A minibinder against an Immunity protein 35 domain

The target is an Immunity protein 35 domain-containing protein from Streptomycetaceae. Its site combines a loop, which offers exposed backbone and nonpolar side chains, with a neighbouring hydrophobic patch on a helix.

Target sequence: MIDREFAVRLVESQLEHQSPGQLRVAQVEEHELVWIVSYQSVEYMRTGDPAQMLVGTGPFLVDRVDGGLYSIGVLASTSGAWEADYRTRIRKTATRTAVDDLHDGLRRTTAARGRIFAMHDLRHKVPALTHPEVIEYITALQSGAVPARLVAISSRALVPELDPVLGVRTVQAGQHTTG

Starting binder, 68 residues: SSLTFLLLPEHMEEFVEYLEVLFKRRGMPEEAAELIKKAKEAVKNEDYESAKKYLNELLNIFFEMLKQ

The predicted pose of the binder on its target:
């Protein structure tokens, strides 16, 4: 695991590379997946002069497993939208989405009211599915996993596409010390 | 404007959008709406000196709104 002090040194090295003598680490926040490392101008930290206060930036993220360095903008940081993108694209782990909520609801409706009611509910929520696709969807959900082709249809209907401004940007891919 | 802040060109586009969200939540004054439009145009044209000026004016307006 990458510790806090390593994350600080990594980010300060990056800041020195990008803006020699201008910026340094101001705050570090612990997160499940990353160190969230905020920075500020050296002059503002020294003087408190508002003219030197850096605004409009988001923090760096340092992966706690492999030390990968990433950045996010202020919108991604304040909204929290970076986390879903990080889990999906960087950690490549399964994340819970509106499609998972749909599937849970359809399972409950099937158990409580039967397949016909679940098919009606699915058609209402995902009108892009054809009648044969709805039947296939409900049948697959009962017996295991819904085909990726059909999940893609429900995802387009229910899961908003991430605005690039809210995404995680790679600064330096993770490395491990293997010698 | 009574305060000027440090703004880096690479962050200005997103910061304009961020300020727009903040003003929309609180009620957008006509002066702020006009400055947001000018800031977006300046960033688009890579006129970062003008963009910085407009963004600083916006920040001062926003901070004055917070005093109420």
């Amino acid at each position: 695991m990458i510790d806090r002090e390593f994350a600080v040194r990594l980010v300060e090295s990056q800041l020195e590379h990008q803006s020699p003598g201008q910026l340094r680490v101001a705050q570090v926040e612990e997160h499940e997946l990353v160190w969230i490392v905020s920075y500020q101008s050296v002059e503002y930290m020294r003087t408190g002069d508002p003219a030197q206060m850096l605004v409009g930036t988001g923090p760096f993220l340092v992966d706690r497993v492999d030390g990968g360095l990433y950045s996010i903008g202020v919108l991604a940081s304040t909204s929290g939208a970076w986390e879903a993108d990080y889990r999906t694209r960087i950690r490549k782990t399964a994340t819970r989405t509106a499609v998972d909520d749909l599937h849970d609801g359809l399972r409950r409706t099937t158990a409580a009211r039967g397949r016909i009611f679940a098919m009606h509910d699915l058609r209402h929520k995902v009108p892009a599915l054809t009648h044969p696709e709805v039947i296939e969807y409900i049948t697959a959900l009962q017996s295991g996993a819904v085909p990726a082709r059909l999940v893609a249809i429900s995802s387009r209907a229910l899961v908003p596409e991430l605005d690039p401004v809210l995404g995680v940007r790679t600064v330096q891919a993770g490395q491990h010390t293997t010698g | 404007s009574s305060l000027t802040f440090l703004l880096l060109p690479e962050h200005m586009e997103e910061f304009v959008e961020y300020l727009e969200v903040l003003f929309k939540r609180r009620g957008m004054p006509e002066e702020a709406a006009e400055l947001i439009k000018k800031a977006k145009e300046a960033v688009k044209n890579e006129d970062y000196e003008s963009a910085k000026k407009y963004l600083n004016e916006l920040l001062n307006i926003f901070f004055e709104m917070l005093k109420q």

The binder's N-terminal loop makes backbone hydrogen bonds to target Ala51, Met53 and Val55, while its first helix lies across target Gly56, Thr57, Val74 and Leu75. All structures and outcomes here are computed predictions; no binding was measured. Each mutant is made from the running best, initially the starting binder, and its changes are carried forward only if it ranks better.

1. E14D shortens binder Glu14, which sits in the first helix, touches target Gly73, Val74, Leu75 and Val165, and hydrogen-bonds to the backbone of Val74 and Leu75. The mutant ranks better and becomes the running best. Asp14 gives up Val74 and Leu75 but forms a salt bridge with target Arg169, which probably outweighs that loss. Elsewhere, binder Glu17 gains contact with target Val165, and binder Leu3 leaves target Pro50.

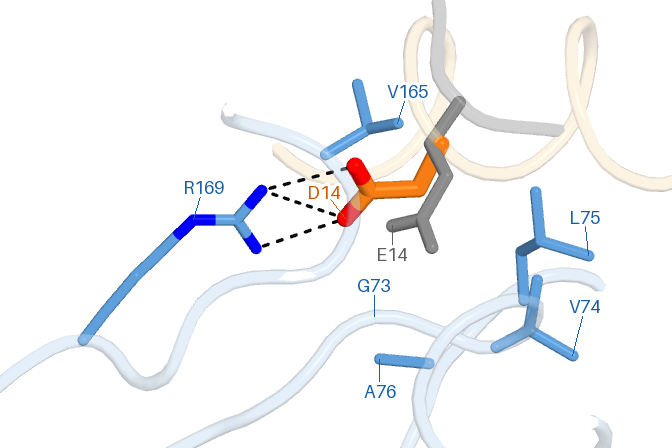
E14D beside target Gly73, Val74, Leu75, Val165 and Arg169, with the old side chain gray, the new one orange and target residues blue. Each close-up shows one of several predicted models, with close polar atoms joined by dashes; the text goes by what most predictions agree on, which may be fewer bonds.

2. F5N/V21W replaces the binder's loop residue Phe5, which covers target Pro50, Met53 and Val55, and its first-helix Val21, which touches target Leu75. The modelled interaction gets much weaker, with no reliable placement of the binder. Asparagine may be too polar for its patch, or tryptophan too bulky.

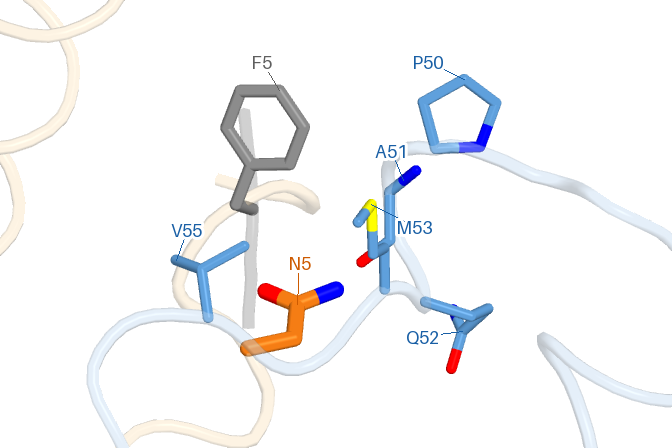
F5N overlaid on the earlier pose, near target Pro50, Met53 and Val55.

3. L8W enlarges binder Leu8, a loop residue resting against target Leu54. By the model, this mutant is far less likely to bind. No clear binding geometry emerges, perhaps because the rigid indole cannot fit where the two leucines meet.

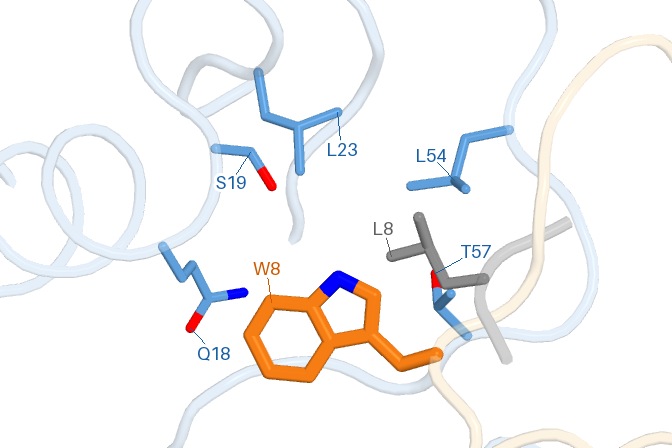
L8W on the earlier pose, with target Leu23, Leu54 and Thr57.

4. E10G removes the side chain of binder Glu10, which only grazes target Gln18. The mutant ranks far worse, and its position on the target is uncertain. So slight a contact does not explain this; flexible glycine may destabilise the start of the binder's first helix.

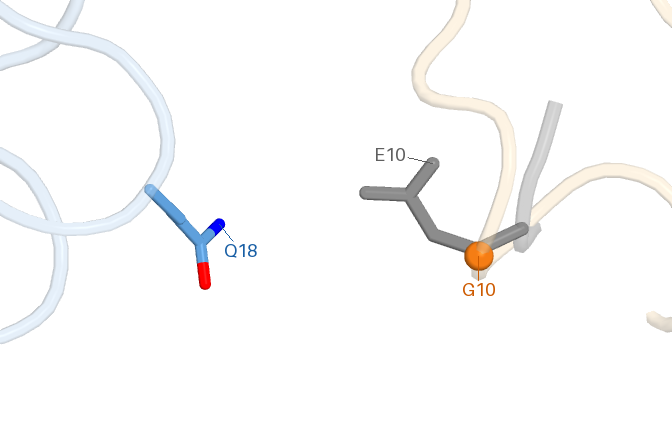
E10G next to target Gln18.

5. F5D/D14H changes binder Phe5, on target Pro50, Met53 and Val55, and binder Asp14, paired with target Arg169. Binding becomes much less likely in the model, which finds no convincing complex. Either a charge on the nonpolar patch or the loss of the salt bridge could be responsible.

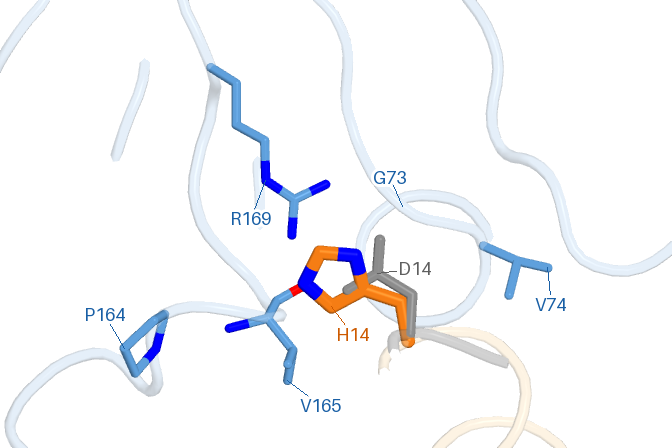
D14H superimposed on the earlier pose, near target Gly73, Val165 and Arg169.

6. L6F/D14I alters binder Leu6, which touches target Leu54 and pairs its backbone with target Met53 and Val55, along with the binder's salt-bridging Asp14. The result ranks far worse and has no dependable pose. Isoleucine cannot form a salt bridge, and phenylalanine may crowd the paired backbones.

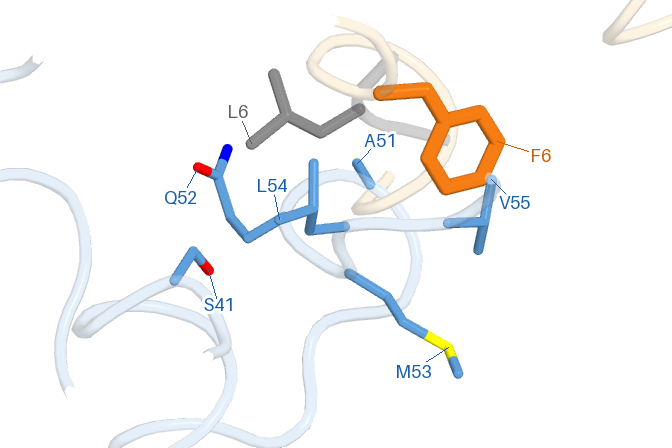
L6F on the earlier pose, beside target Met53, Leu54 and Val55.

7. F15I replaces the ring of binder Phe15, which reaches from the first helix onto target Val55 and Gly56. The modelled interaction weakens greatly, leaving the new contacts uncertain. Glycine leaves the target backbone exposed, and a flat ring probably covers it better than branched isoleucine does.

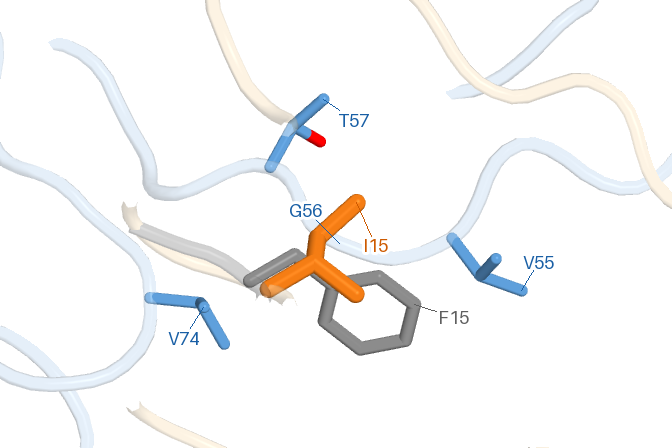
F15I overlaid on the earlier pose, with target Val55, Gly56 and Val74.

8. D14Y/F15Y/L59Y puts tyrosine at three binder positions: Asp14, the partner of target Arg169; Phe15, on target Val55 and Gly56; and third-helix Leu59, which brushes target Val55. This mutant ranks far worse and cannot be placed reliably. The lost charge or a buried hydroxyl might be the cause, but the changes cannot be separated.

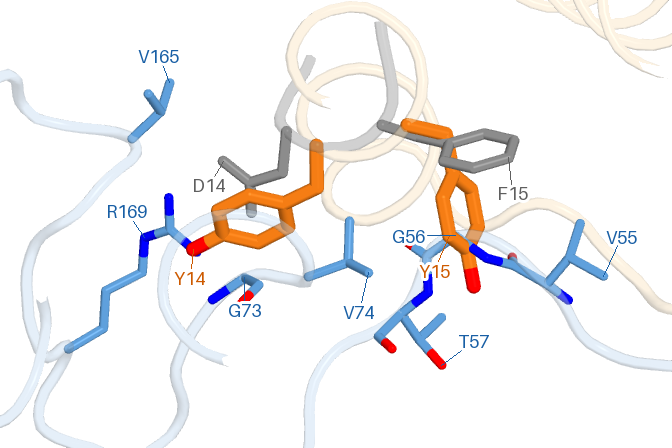
F15Y and D14Y on the earlier pose, near target Val55, Gly56 and Arg169.

9. L8H puts histidine where binder Leu8 meets target Leu54. The model makes this mutant much less likely to bind and settles on no clear arrangement. Together with L8W, this suggests that the spot prefers a moderately sized aliphatic side chain to a bulky or polar ring.

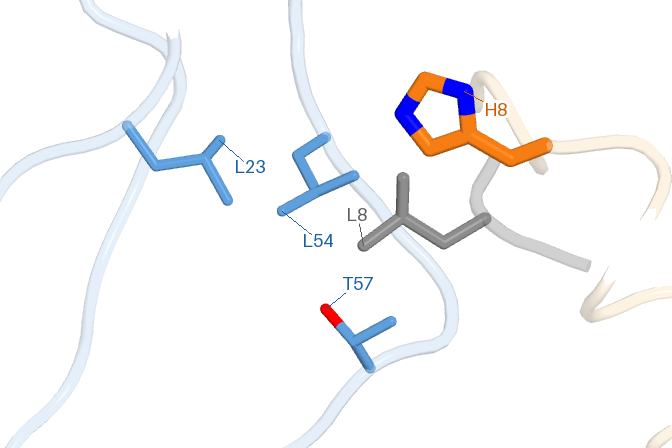
L8H with target Leu23, Leu54 and Thr57.

10. F5I/L7Y/F15P changes binder Phe5, Leu7 and Phe15, all of which touch target Val55. The modelled interaction gets far weaker, and no trustworthy pose remains. Proline may disrupt the binder's helix, although the two loop changes could also disturb the hydrophobic cluster.

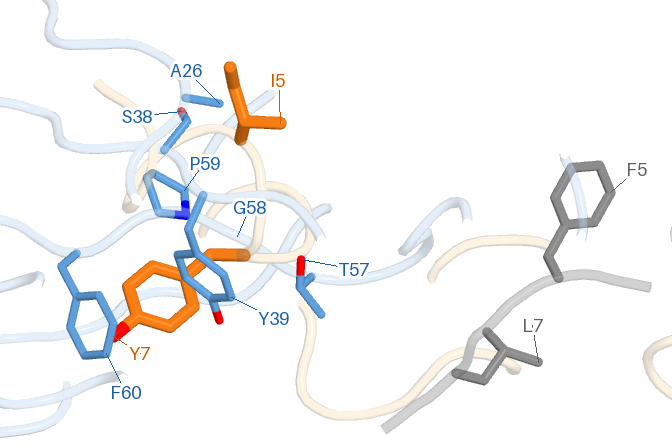
L7Y and F5I laid onto the earlier pose, with target Tyr39, Thr57, Pro59 and Phe60.

11. F5V/F15S removes both binder phenylalanines that flank target Val55. The mutant ranks much worse, with its contacts unresolved. The smaller valine and polar serine probably leave too much nonpolar surface uncovered.

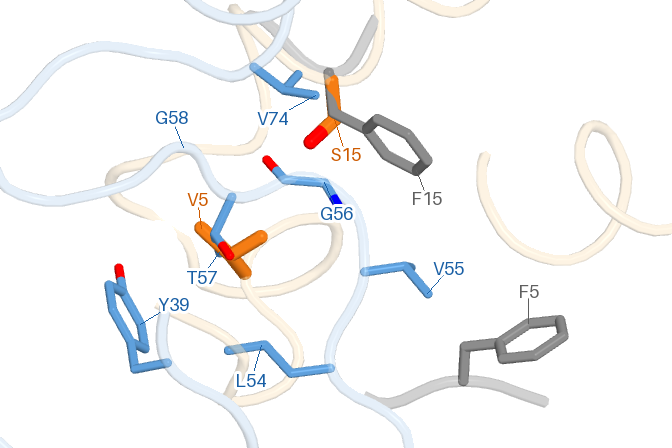
F5V and F15S on the earlier pose, near target Leu54, Val55 and Gly56.

12. F15L/Y18W changes binder Phe15, on target Val55 and Gly56, and binder Tyr18, a helical turn further along on target Val74, Leu75 and Thr78. Predicted binding is far less likely, and the placement is uncertain. Both new residues are hydrophobic, so shape may matter as much as nonpolar character.

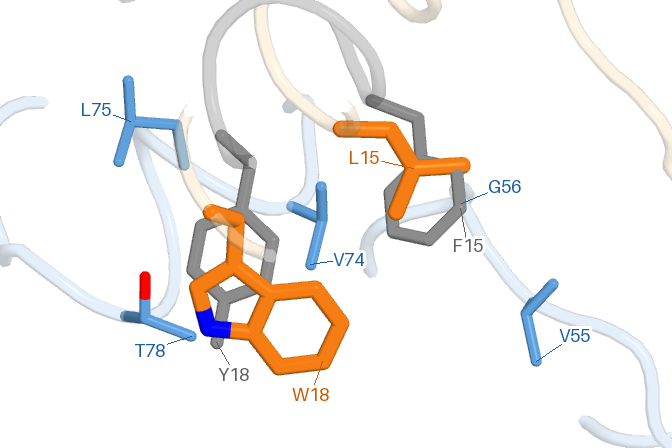
Y18W and F15L beside target Val55, Gly56, Val74, Leu75 and Thr78.

13. L6G/L8R/F15Y replaces the two binder leucines on target Leu54 and the binder ring over target Val55 and Gly56. It ranks far worse, without a well-defined complex. Glycine could loosen the backbone pairing, while arginine and tyrosine bring polar groups to largely nonpolar contacts.

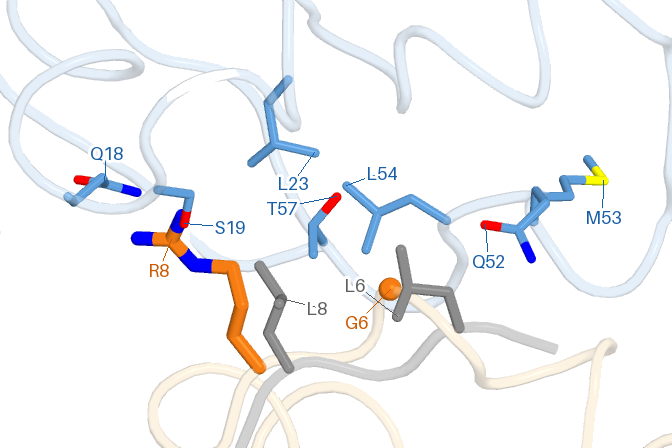
L6G and L8R overlaid on the earlier pose, near target Leu23, Met53 and Leu54.

14. F5P/L7I/R25E changes binder Phe5, on target Pro50, Met53 and Val55; binder Leu7, on target Val55; and the binder's first-helix Arg25, which has no steady target contact. The mutant ranks far better and becomes the running best. Pro5 and Ile7 touch only Val55, and Glu25 finds no lasting partner, so the contacts do not explain the gain. Proline or isoleucine may hold the loop in a suitable extended shape, or the charge reversal may help indirectly.

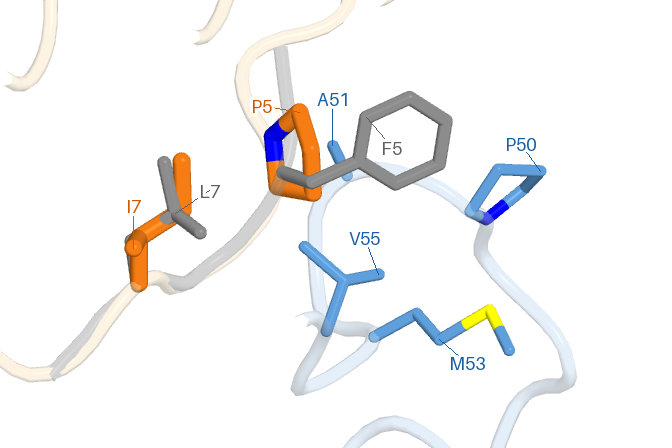
F5P and L7I with target Pro50, Met53 and Val55.

15. F15E/R26Y replaces binder Phe15, over target Val55 and Gly56, and binder Arg26, which makes no consistent target contact. The modelled interaction becomes much weaker, and no reliable pose is found. Burying a carboxylate at position 15 is a plausible cost, though R26Y may contribute.

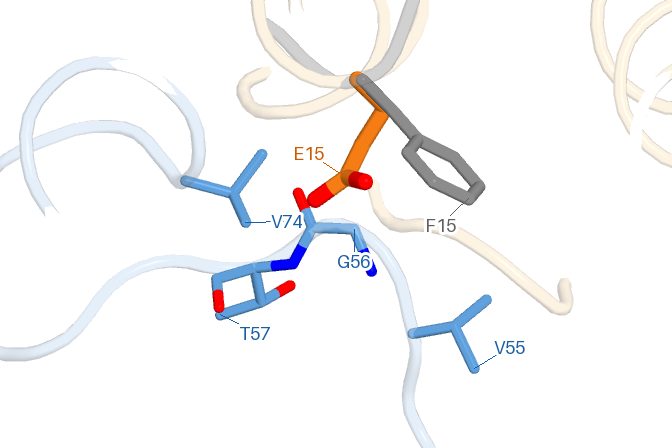
F15E on the earlier pose, beside target Val55, Gly56 and Val74.

16. I7W/F15Y/Y18K alters binder Ile7 and Phe15, both on target Val55, and binder Tyr18, on target Val74, Leu75 and Thr78. By the model, the mutant is far less likely to bind, and its geometry is unclear. The larger rings may crowd Val55, and lysine brings charge to a hydrophobic patch.

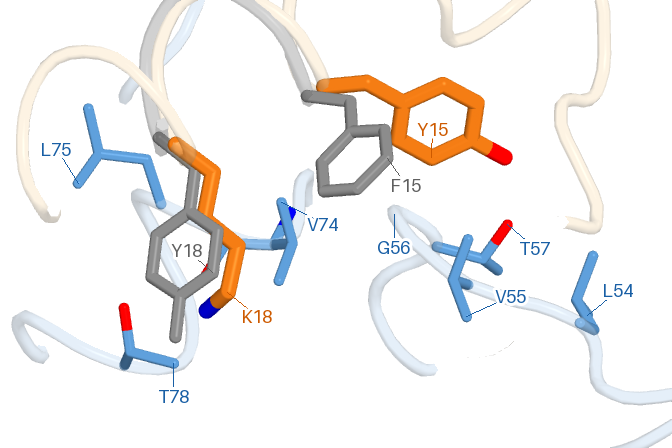
F15Y and Y18K on the earlier pose, with target Val55, Gly56, Leu75 and Thr78.

17. P5F/L59I replaces binder Pro5, which rests on target Val55, and binder Leu59, which just reaches the same residue. This mutant ranks better and takes over as the running best. Phe5 again covers target Pro50 and Met53 as well as Val55, while Ile59 remains marginal. The wider nonpolar contact is a likely reason, but neither change is tested alone.

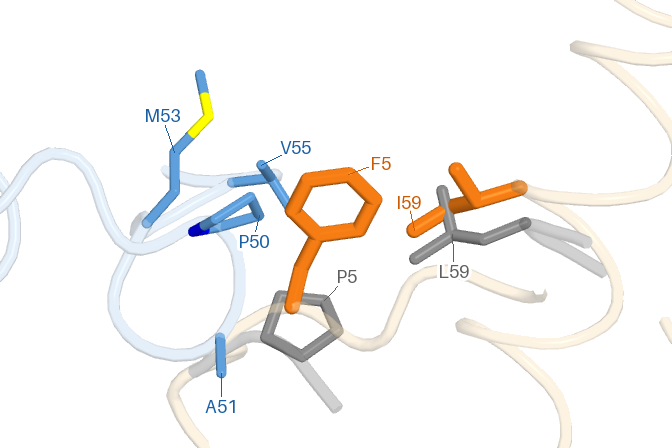
P5F and L59I near target Pro50, Met53 and Val55.

18. T4L/H11S changes the binder's loop residue Thr4, which skims target Pro50 and Ala51, and its first-helix His11, which lies against target Thr57 and hydrogen-bonds to it. The mutant ranks far worse. The binder sits differently, with Leu4 making no steady contact and Ser11 only brushing target Met53 and Val55. Serine may be too short to hold Thr57, although T4L could share the cost.

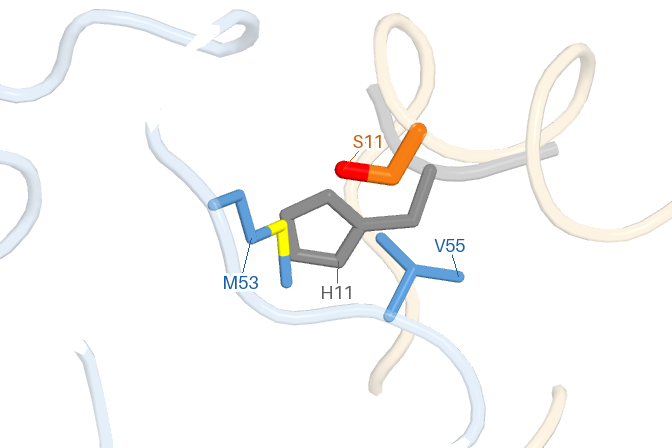
H11S near target Met53 and Val55, with the old binder laid onto the new pose.

The best design overall is mutant 17, which carries E14D/L7I/R25E/L59I relative to the start. It ranks far better than the starting binder, and its interface is predicted with confidence.

Final sequence: SSLTFLILPEHMEDFVEYLEVLFKERGMPEEAAELIKKAKEAVKNEDYESAKKYLNELINIFFEMLKQ

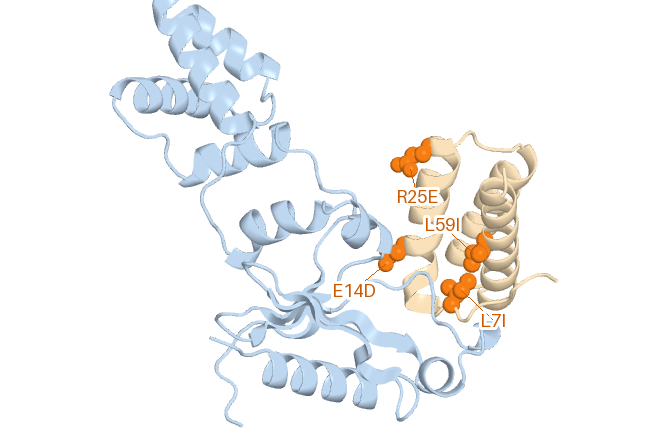
The final complex, with the target pale blue, the binder pale orange and side chains that differ from the start as orange spheres.

The predictions favor a binder loop that pairs the backbone of Leu6 with target Met53 and Val55 and surrounds them with nonpolar side chains. Binder Leu6 and Leu8 cover target Leu54, while binder Phe5 and Ile7 meet target Val55. Proline at position 5 also appears in a well-ranked design, so that ring seems dispensable.

Along the binder's first helix, the model favors Phe15 over target Val55 and Gly56; every mutant that replaces it ranks far worse, though only F15I isolates the position. It also prefers the short acid Asp14 facing target Arg169. Binder His11 supplies a hydrogen bond to target Thr57, and binder Tyr18 and Val21 cover the hydrophobic patch around target Leu75, but these three are changed only in combinations.

The predictions argue against tryptophan or histidine at binder position 8, glycine at position 10, and loss of the phenyl ring at position 15. More tentatively, they disfavor removing the charge at position 14 or placing charged side chains on the target's nonpolar patches.